The most distinctive residue at this site is an arginine in a surface loop of the target, reactive intermediate/imine deaminase, an enzyme that clears reactive imine and enamine metabolites. Around it lie two lysines, an aspartate and a few less polar side chains. The binder is a nanobody, numbered here sequentially along the chain.

Target sequence: MSTITDKKVVAASDAPPAVGPYSQGIRTGNFVYLAGQIPLVGDSGKLVDGGITEQTEQVIANIKALLASQGLDLGAVVKSTVFLYDMNDFAAMNAVYSKHFTAPYPARSTIQVARIPKDSLVEIEVVAVAA
Starting nanobody sequence: QVQLQESGGGSVQPGGSLTLSCAASGYTLEDYDVGWFRQAPGKENEGVAAIGPKGRFITYADSVKGRFTISRDNAKDTVYLRMNSLKPEDTAIYYCASKEFDFDFFGNPEYWGQGTQVTVSS

The predicted pose of the binder on its target:
């Protein structure tokens, strides 16, 4: 339990900054926990133009930027949770997801929610493990 | 300068209709949650309706459900409140307000309009 007190902020300047009482991510030991990413474009504070395909690409880009700050890539992801505004977008989201994640895939949950911040169509949070 | 300006208020008889408009200048409203609030004489400010930046999230106070409709036209940086079947209890100053990014919209809006009076009386 005393080893769990090592809690370091994960941040990347090319991912959306934290705008509330949360960190973009937290690293403790080998585990990296990322805040859920919405399709904001870097430091602009604006959503990427387009629908579910473009938004999923941007979310994954934001995740990649945060992992890269820790010397990691998507291959380090062991758990992902996908929040969809509309479950009918699953196939289009999954097509993008499958371009970026490779076997062995993270454990994954996908659920429909009542609202995502900024009226985003998708939000993804991940847990990664460093070597 | 960031400004919100309400218009469309006025006097109407019970059962009548009005449409309020809230126009933004000095910023792009499409990135903001926008809500309508009202304050009747001797009462606290209350939330009436809210709409998310892309128009997907919409909520209403119970007292206005089925009678009021909120909508937005992001190309014009304008949000509307269509009020049908108006009652004397709807008499109030109506304000629009906006907030960029927060689930706690009704708790702490960032920008407020000046208000427009709606009076429902025979």
């Amino acid at each position: 339990m005393s080893t769990i007190t090592d809690k370091k902020v994960v941040a990347a300047s090319d991912a959306p900054p934290a705008v509330g009482p949360y960190s973009q991510g937290i690293r403790t030991g080998n585990f990296v926990y990322l805040a859920g990413q919405i399709p904001l474009v870097g430091d602009s504070g604006k959503l990427v133009d387009g629908g579910i395909t473009e938004q999923t690409e941007q979310v994954i880009a934001n995740i990649k930027a945060l992992l890269a700050s820790q010397g990691l890539d998507l291959g380090a992801v062991v758990k992902s949770t996908v929040f969809l505004y509309d479950m009918n977008d699953f196939a289009a989201m999954n097509a993008v997801y499958s371009k970026h994640f490779t076997a062995p895939y993270p454990a994954r949950s996908t659920i429909q929610v009542a609202r995502i911040p900024k009226d985003s169509l998708v939000e993804i949070e991940v847990v990664a493990v460093a070597a | 300068q960031v400004q919100l300006q309400e218009s469309g208020g006025g006097s109407v008889q019970p059962g009548g209709s009005l449409t309020l408009s809230c126009a933004a200048s000095g910023y792009t409203l499409e990135d903001y949650d926008v809500g309508w609030f009202r304050q009747a004489p001797g009462k606290e400010n209350e939330g009436v309706a809210a709409i998310g930046p892309k128009g997907r999230f919409i909520t209403y106070a119970d007292s206005v459900k089925g009678r009021f409709t909120i909508s937005r036209d992001n190309a014009k940086d304008t949000v509307y409140l269509r009020m049908n079947s108006l009652k004397p209890e709807d008499t109030a100053i109506y304000y629009c307000a906006s907030k960029e990014f927060d689930f706690d919209f009704f708790g702490n809006p960032e920008y407020w309009g000046q208000g427009t009076q709606v009076t429902v009386s025979s």

The arginine is R115. The lysines are K46 and K118, the aspartate is D119, and L47, Y85, P117 and L121 complete most of the surface. Everything below is computed, not measured: a structure prediction model's view of the interface, with no assay behind it, supplies both the structures and the verdicts. Each candidate is compared with the parent sequence, meaning the best design so far.

## F103→M

In CDR3, the substitution F103→M is expected to leave affinity essentially unchanged. In the parent sequence, the binder's F103 packs against the target's P117; M103 has no lasting contact with the target. Both side chains are nonpolar, and the lost packing perhaps contributes little here. The parent sequence stays as it was.

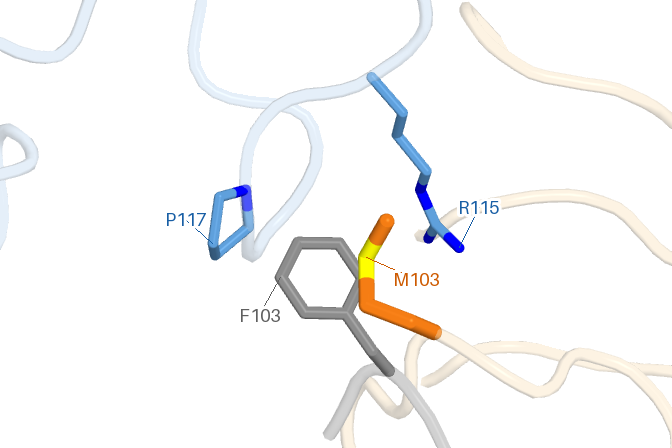
F103→M beside the target's R115 and P117, with the old side chain in gray, the new one in orange and the target in blue. Throughout, dashed lines are the polar contacts of just the one model drawn; the text follows the consensus of the predictions, so the two can differ.

## F57→W

This candidate changes CDR2, where F57 lies against the target's R115. F57→W is expected to enhance affinity. The contact partner is the same before and after: W57 also packs on R115. Tryptophan offers a larger aromatic surface than phenylalanine, which may suit the arginine better. W57 is carried forward into the parent sequence.

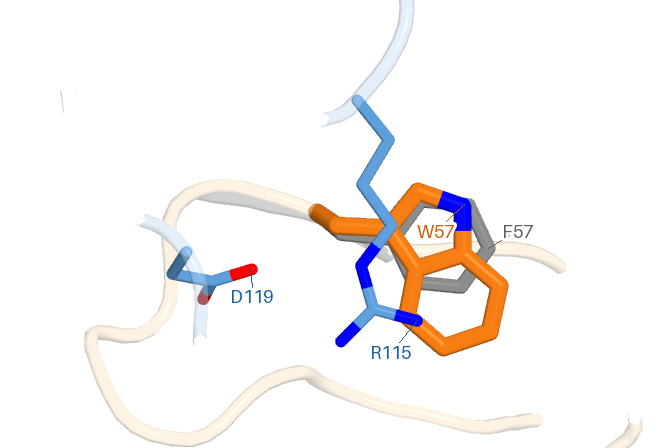
F57→W in CDR2, drawn with the target's R115 and D119.

## G55→S

For G55→S, also in CDR2, no real change in affinity is expected. The backbone of G55 hydrogen-bonds to the target's D119, and the backbone of S55 does the same. Serine adds only a small polar group, probably too little to disturb that bond. G55 is kept.

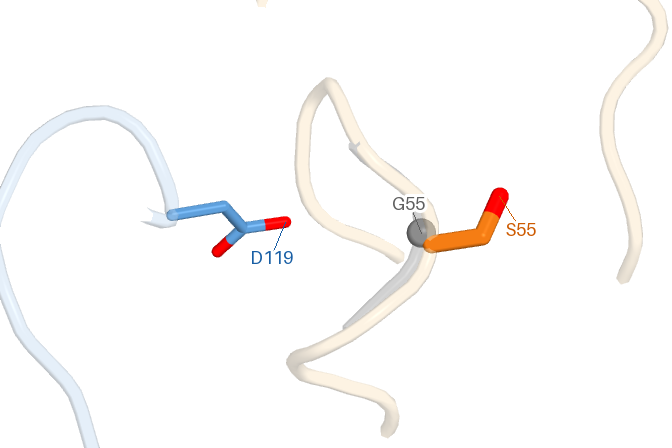
G55→S next to the target's D119.

## D31→E and D33→H

Two CDR1 substitutions, D31→E and D33→H, arrive together, and the pair is expected to reduce affinity sharply. In the parent sequence, D31 forms a salt bridge with the target's K46 and packs on it, while D33 forms one with R115. The model cannot place either new side chain with confidence. Since E31 keeps its negative charge and H33 does not, the loss of D33's acid is a plausible cause, but the pair does not separate the two effects. Neither substitution is kept.

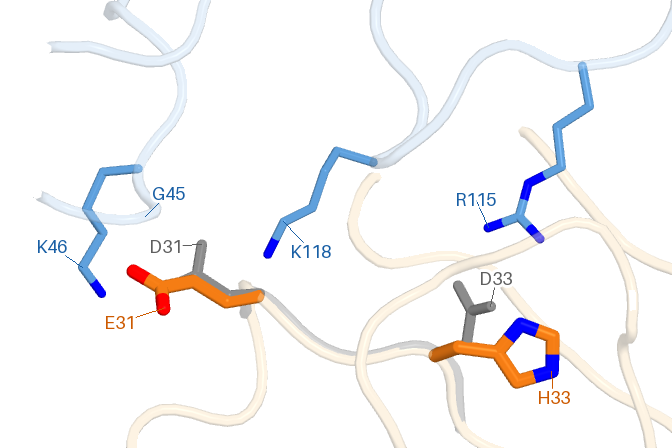
D31→E and D33→H, laid onto the earlier pose, near the target's K46, R115 and K118.

## G52→Q and G55→L

Here two CDR2 glycines gain side chains, G52→Q and G55→L, and a large drop in affinity is predicted. G52 only grazes the target's R115 and D119, while G55 makes its backbone hydrogen bond to D119. Neither replacement settles into a trustworthy position. Bulk is the likeliest difficulty, as both glycines sit close to the target, though the blame cannot be divided between them. The parent sequence is unchanged.

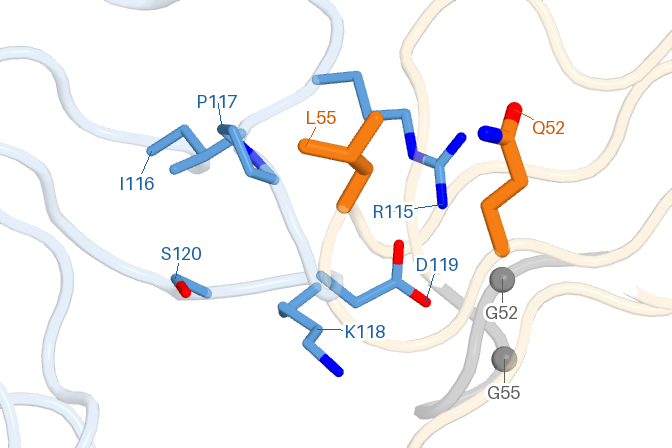
G52→Q and G55→L, laid onto the earlier pose, around the target's R115, K118 and D119.

## G55→R and W57→Q

The next candidate pairs G55→R with W57→Q, both in CDR2, and is expected to reduce affinity by a wide margin. The parent sequence has G55 bonded through its backbone to the target's D119 and W57 packed on R115; neither new side chain has a reliable modelled position. Glutamine lacks tryptophan's aromatic surface, and arginine is far larger than glycine, so either change could be responsible. Both are dropped.

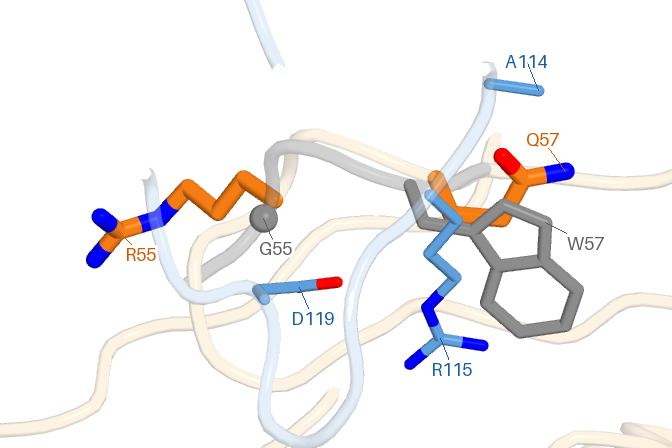
G55→R and W57→Q near the target's A114, R115 and D119.

## E30→R and F101→M

With E30→R in CDR1 and F101→M in CDR3, the computed affinity falls. E30 forms a salt bridge with the target's K46, and F101 packs on K118. The new side chains are not placed confidently. R30 would present a positive charge to a lysine, an unfavorable match that may explain part of the loss, but F101→M is not tested separately. The parent sequence keeps E30 and F101.

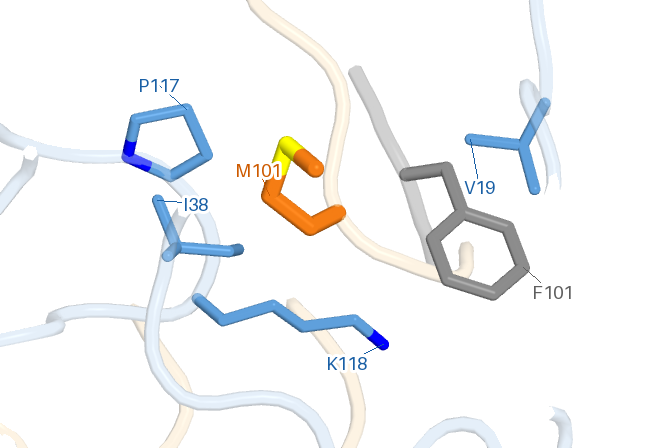
F101→M in CDR3, with the target's V19, P117 and K118.

## P53→D

P53→D, a single substitution in CDR2, is expected to reduce affinity. P53 packs on the target's D119, whereas the model leaves the position of D53 uncertain. The change gives up a nonpolar contact and brings a negative charge towards an aspartate, which may account for the result. P53 remains.

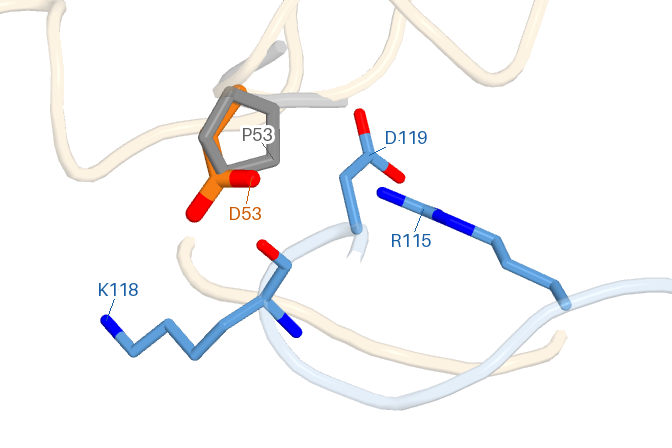
P53→D near the target's R115, K118 and D119.

## D31→Y and G52→H

D31→Y in CDR1 is combined with G52→H in CDR2, and affinity is predicted to suffer badly. The parent's D31 holds the target's K46 through charge and packing, and G52 lightly touches R115 and D119. No dependable placement emerges for Y31 or H52. The pair removes an acid facing a lysine and adds bulk at a tight glycine, and either could matter. Both substitutions are discarded.

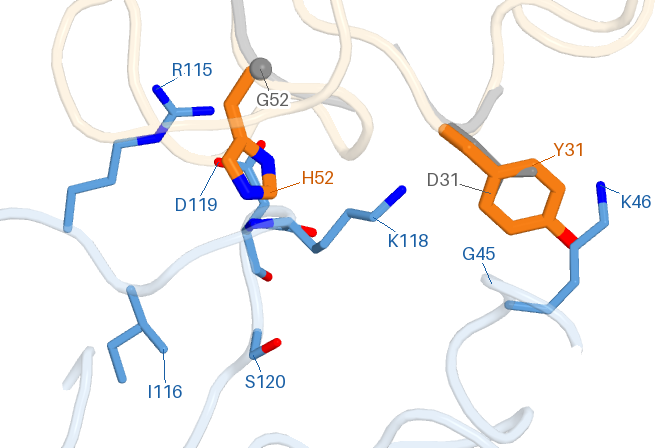
D31→Y and G52→H, laid onto the earlier pose, near the target's K46, R115 and D119.

## D33→K and G55→Y

This candidate joins D33→K in CDR1 to G55→Y in CDR2. A severe loss of affinity is expected. D33 pairs with the target's R115, and the backbone of G55 bonds to D119; the replacements have no confident positions. Lysine would set positive charge against R115, a likely penalty, while the large tyrosine may add its own. The parent sequence stands.

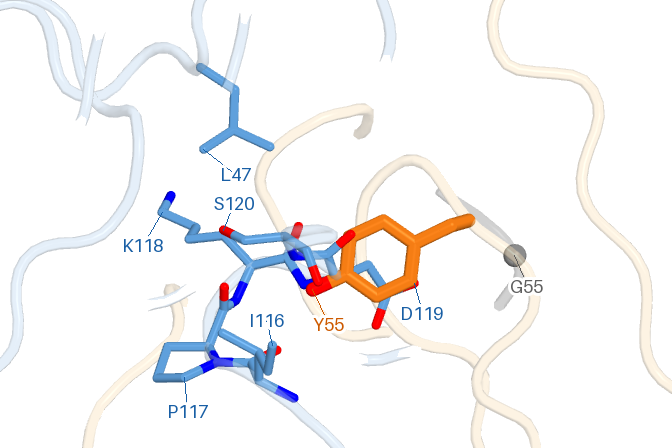
G55→Y, laid onto the earlier pose, near the target's L47, K118 and D119.

## P53→E and F101→G

P53→E in CDR2 and F101→G in CDR3 are tried together, and the combination is expected to enhance affinity. Where P53 packed on the target's D119, E53 packs on K118 and forms a salt bridge with it. F101 packed on K118; G101 scarcely meets it. Elsewhere, W57 gains a backbone hydrogen bond to D119, while D102 packs on P117 and its side chain bonds to the backbone of K118. The costs are the salt bridges of E30 with K46 and E100 with K118, and D31's packing on K46. Glutamate is longer than aspartate, which may let its charge reach K118, but the pair does not show how much each substitution contributes. E53 and G101 both enter the parent sequence.

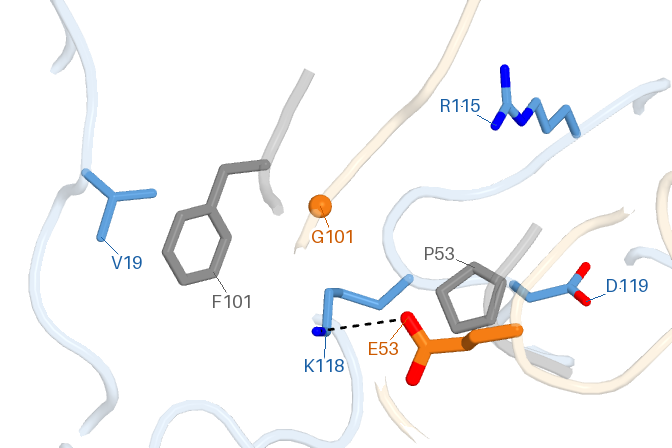
P53→E and F101→G around the target's V19, K118 and D119.

## E53→N and R56→K

In CDR2, E53→N and R56→K together are expected to reduce affinity greatly. E53 packs on the target's K118 and pairs with its charge. R56 bonds through its backbone to Y85 and D119, packs on both and on L121, and uses its side chain to bond to the backbone of D119. The model is unsure where N53 and K56 go. Asparagine carries no charge to offer K118, a probable part of the loss, though the effect of R56→K remains unseparated. Neither is adopted.

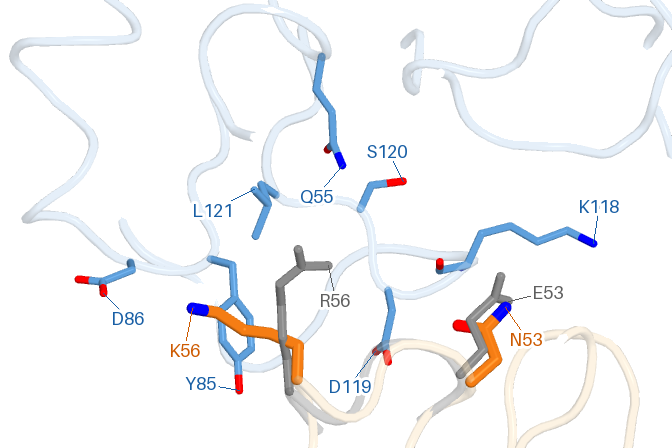
E53→N and R56→K near the target's Y85, K118, D119 and L121.

## G52→A and G101→L

G52→A in CDR2 with G101→L in CDR3 is a candidate expected to reduce affinity. A52 packs on the target's D119, which G52 only brushed, and L101 makes slight contact with R115 and K118. Meanwhile D102 loses its packing on P117 and its side-chain bond to the backbone of K118, and F103 loses its backbone bond to R115. Added size may have disturbed CDR3, but the source could be either substitution. Both glycines stay.

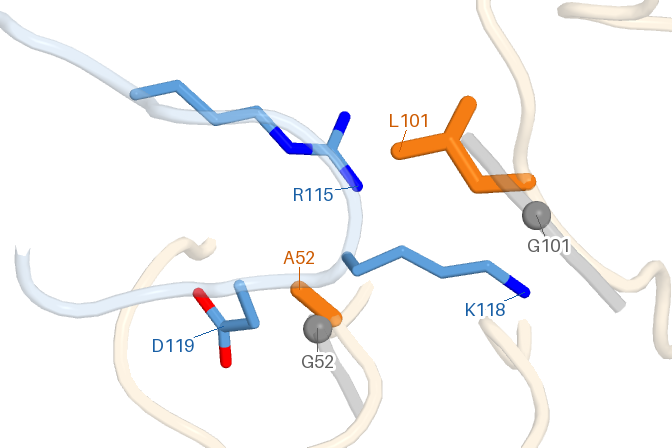
G52→A and G101→L near the target's R115, K118 and D119.

## W57→Y

W57→Y, alone in CDR2, is predicted to weaken binding. W57 packs on the target's R115 and makes a backbone hydrogen bond to D119; Y57 retains the packing but not the bond. Tyrosine's smaller aromatic surface may also cover R115 less well. The parent sequence keeps W57.

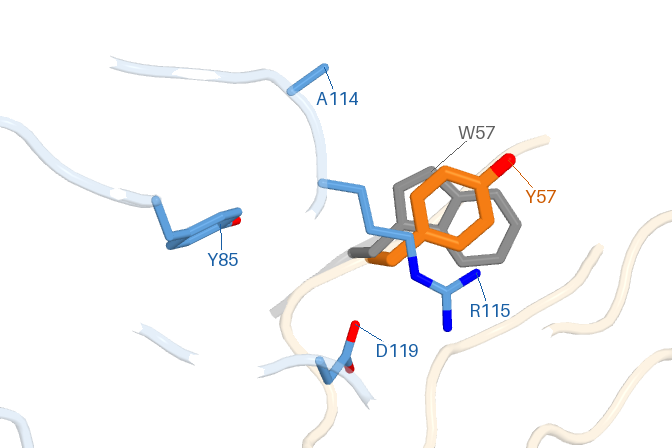
W57→Y near the target's Y85, R115 and D119.

## R56→Y and F103→M

R56→Y in CDR2 joins F103→M in CDR3, and this candidate is expected to enhance affinity. Y56 preserves the backbone bonds to the target's Y85 and D119 and the packing on Y85, D119 and L121, giving up only the side-chain bond to D119's backbone. M103 keeps the backbone bond to R115 that F103 made. E53 gains a backbone bond to D119, and K54 packs on L47. An aromatic ring may suit the mixed surface at position 56, although the gain belongs to the pair. Both substitutions are carried forward.

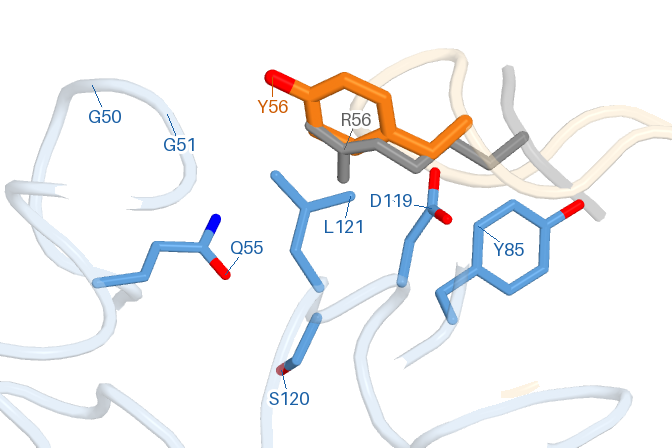
R56→Y near the target's Y85, D119 and L121.

## L29→F and E30→D

In CDR1, L29→F and E30→D are expected to reduce affinity. None of these side chains, old or new, has a steady contact with the target. D102 even gains packing and a salt bridge with R115, so the contacts do not explain the decline. L29 and E30 are retained.

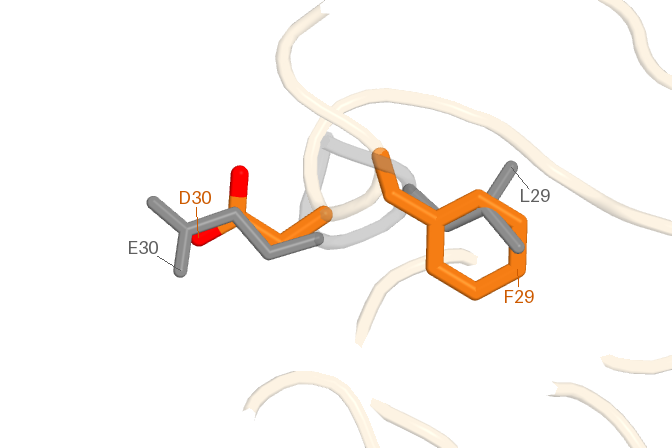
L29→F and E30→D in CDR1, with no target residue close enough to be drawn.

## D31→G and P109→A

D31→G in CDR1 and P109→A in CDR3 make a candidate whose affinity is expected to hold about level. D31's salt bridge with the target's K46 disappears, and G31 just grazes K118; position 109 has no steady contact either way. That exposed charge pair may simply add little in this background. The parent sequence is not altered.

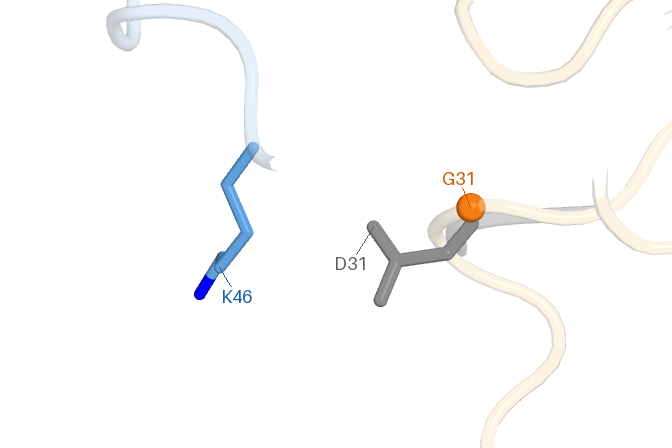
D31→G near the target's K46.

## D33→V and Y56→L

D33→V in CDR1 and Y56→L in CDR2 are together expected to reduce affinity. V33 scarcely touches the target's R115, where D33 had a salt bridge. L56 keeps the backbone bonds to Y85 and D119 but no longer packs on L121. E53 loses its salt bridge with K118 and lies near the like charge of D119, and D102 loses its contacts with P117 and K118, while M103 gains packing on R115 and P117. Valine cannot answer arginine's charge, a likely contributor, but the two substitutions are not separated. Neither is kept.

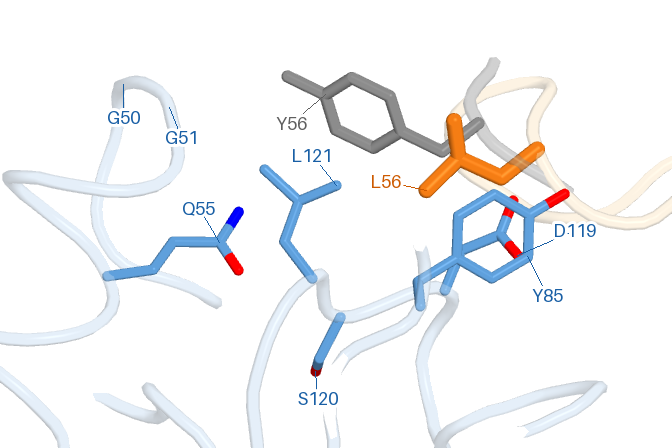
Y56→L near the target's Y85, D119 and L121.

## The resulting design

The best design carries P53→E, R56→Y, F57→W, F101→G and F103→M. It is expected to bind much more strongly than the starting nanobody, through an interface modelled with moderate confidence.

Final nanobody sequence: QVQLQESGGGSVQPGGSLTLSCAASGYTLEDYDVGWFRQAPGKENEGVAAIGEKGYWITYADSVKGRFTISRDNAKDTVYLRMNSLKPEDTAIYYCASKEGDMDFFGNPEYWGQGTQVTVSS

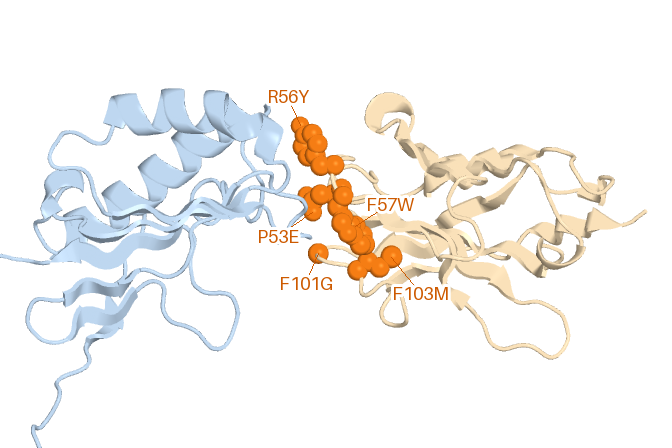
The whole final complex, with the target in pale blue, the binder in pale orange and the changed side chains as orange spheres.

## What this target wants from a binder

The predictions favor a CDR2 that does most of the work. Position 57 wants a broad aromatic side chain against R115: tryptophan is preferred to phenylalanine and to tyrosine in single substitutions. Position 53 favors glutamate, which can reach K118; aspartate does worse than the original proline, though glutamate was only introduced alongside F101→G. At position 56, tyrosine looks suitable against Y85, D119 and L121, with the reservation that it came with F103→M.

Position 55 should stay small to protect its backbone bond to D119. Serine is tolerated, while leucine, arginine and tyrosine all appear in candidates with large predicted losses, each with a partner substitution. G52 is also best left alone, as every candidate that enlarges it does worse, again never in isolation.

In CDR1, an acid at position 33 is the prudent choice opposite R115, since histidine, lysine and valine all feature in weaker pairs. D31 seems less critical: its salt bridge with K46 can go without a predicted cost in the later background. In CDR3, glycine at 101 and methionine at 103 are compatible with the best design, leaving D102 to meet P117 and K118.

The things to avoid are positive charge facing R115 or K46, bulk at the CDR2 glycines, and the loss of aromatic surface at position 57.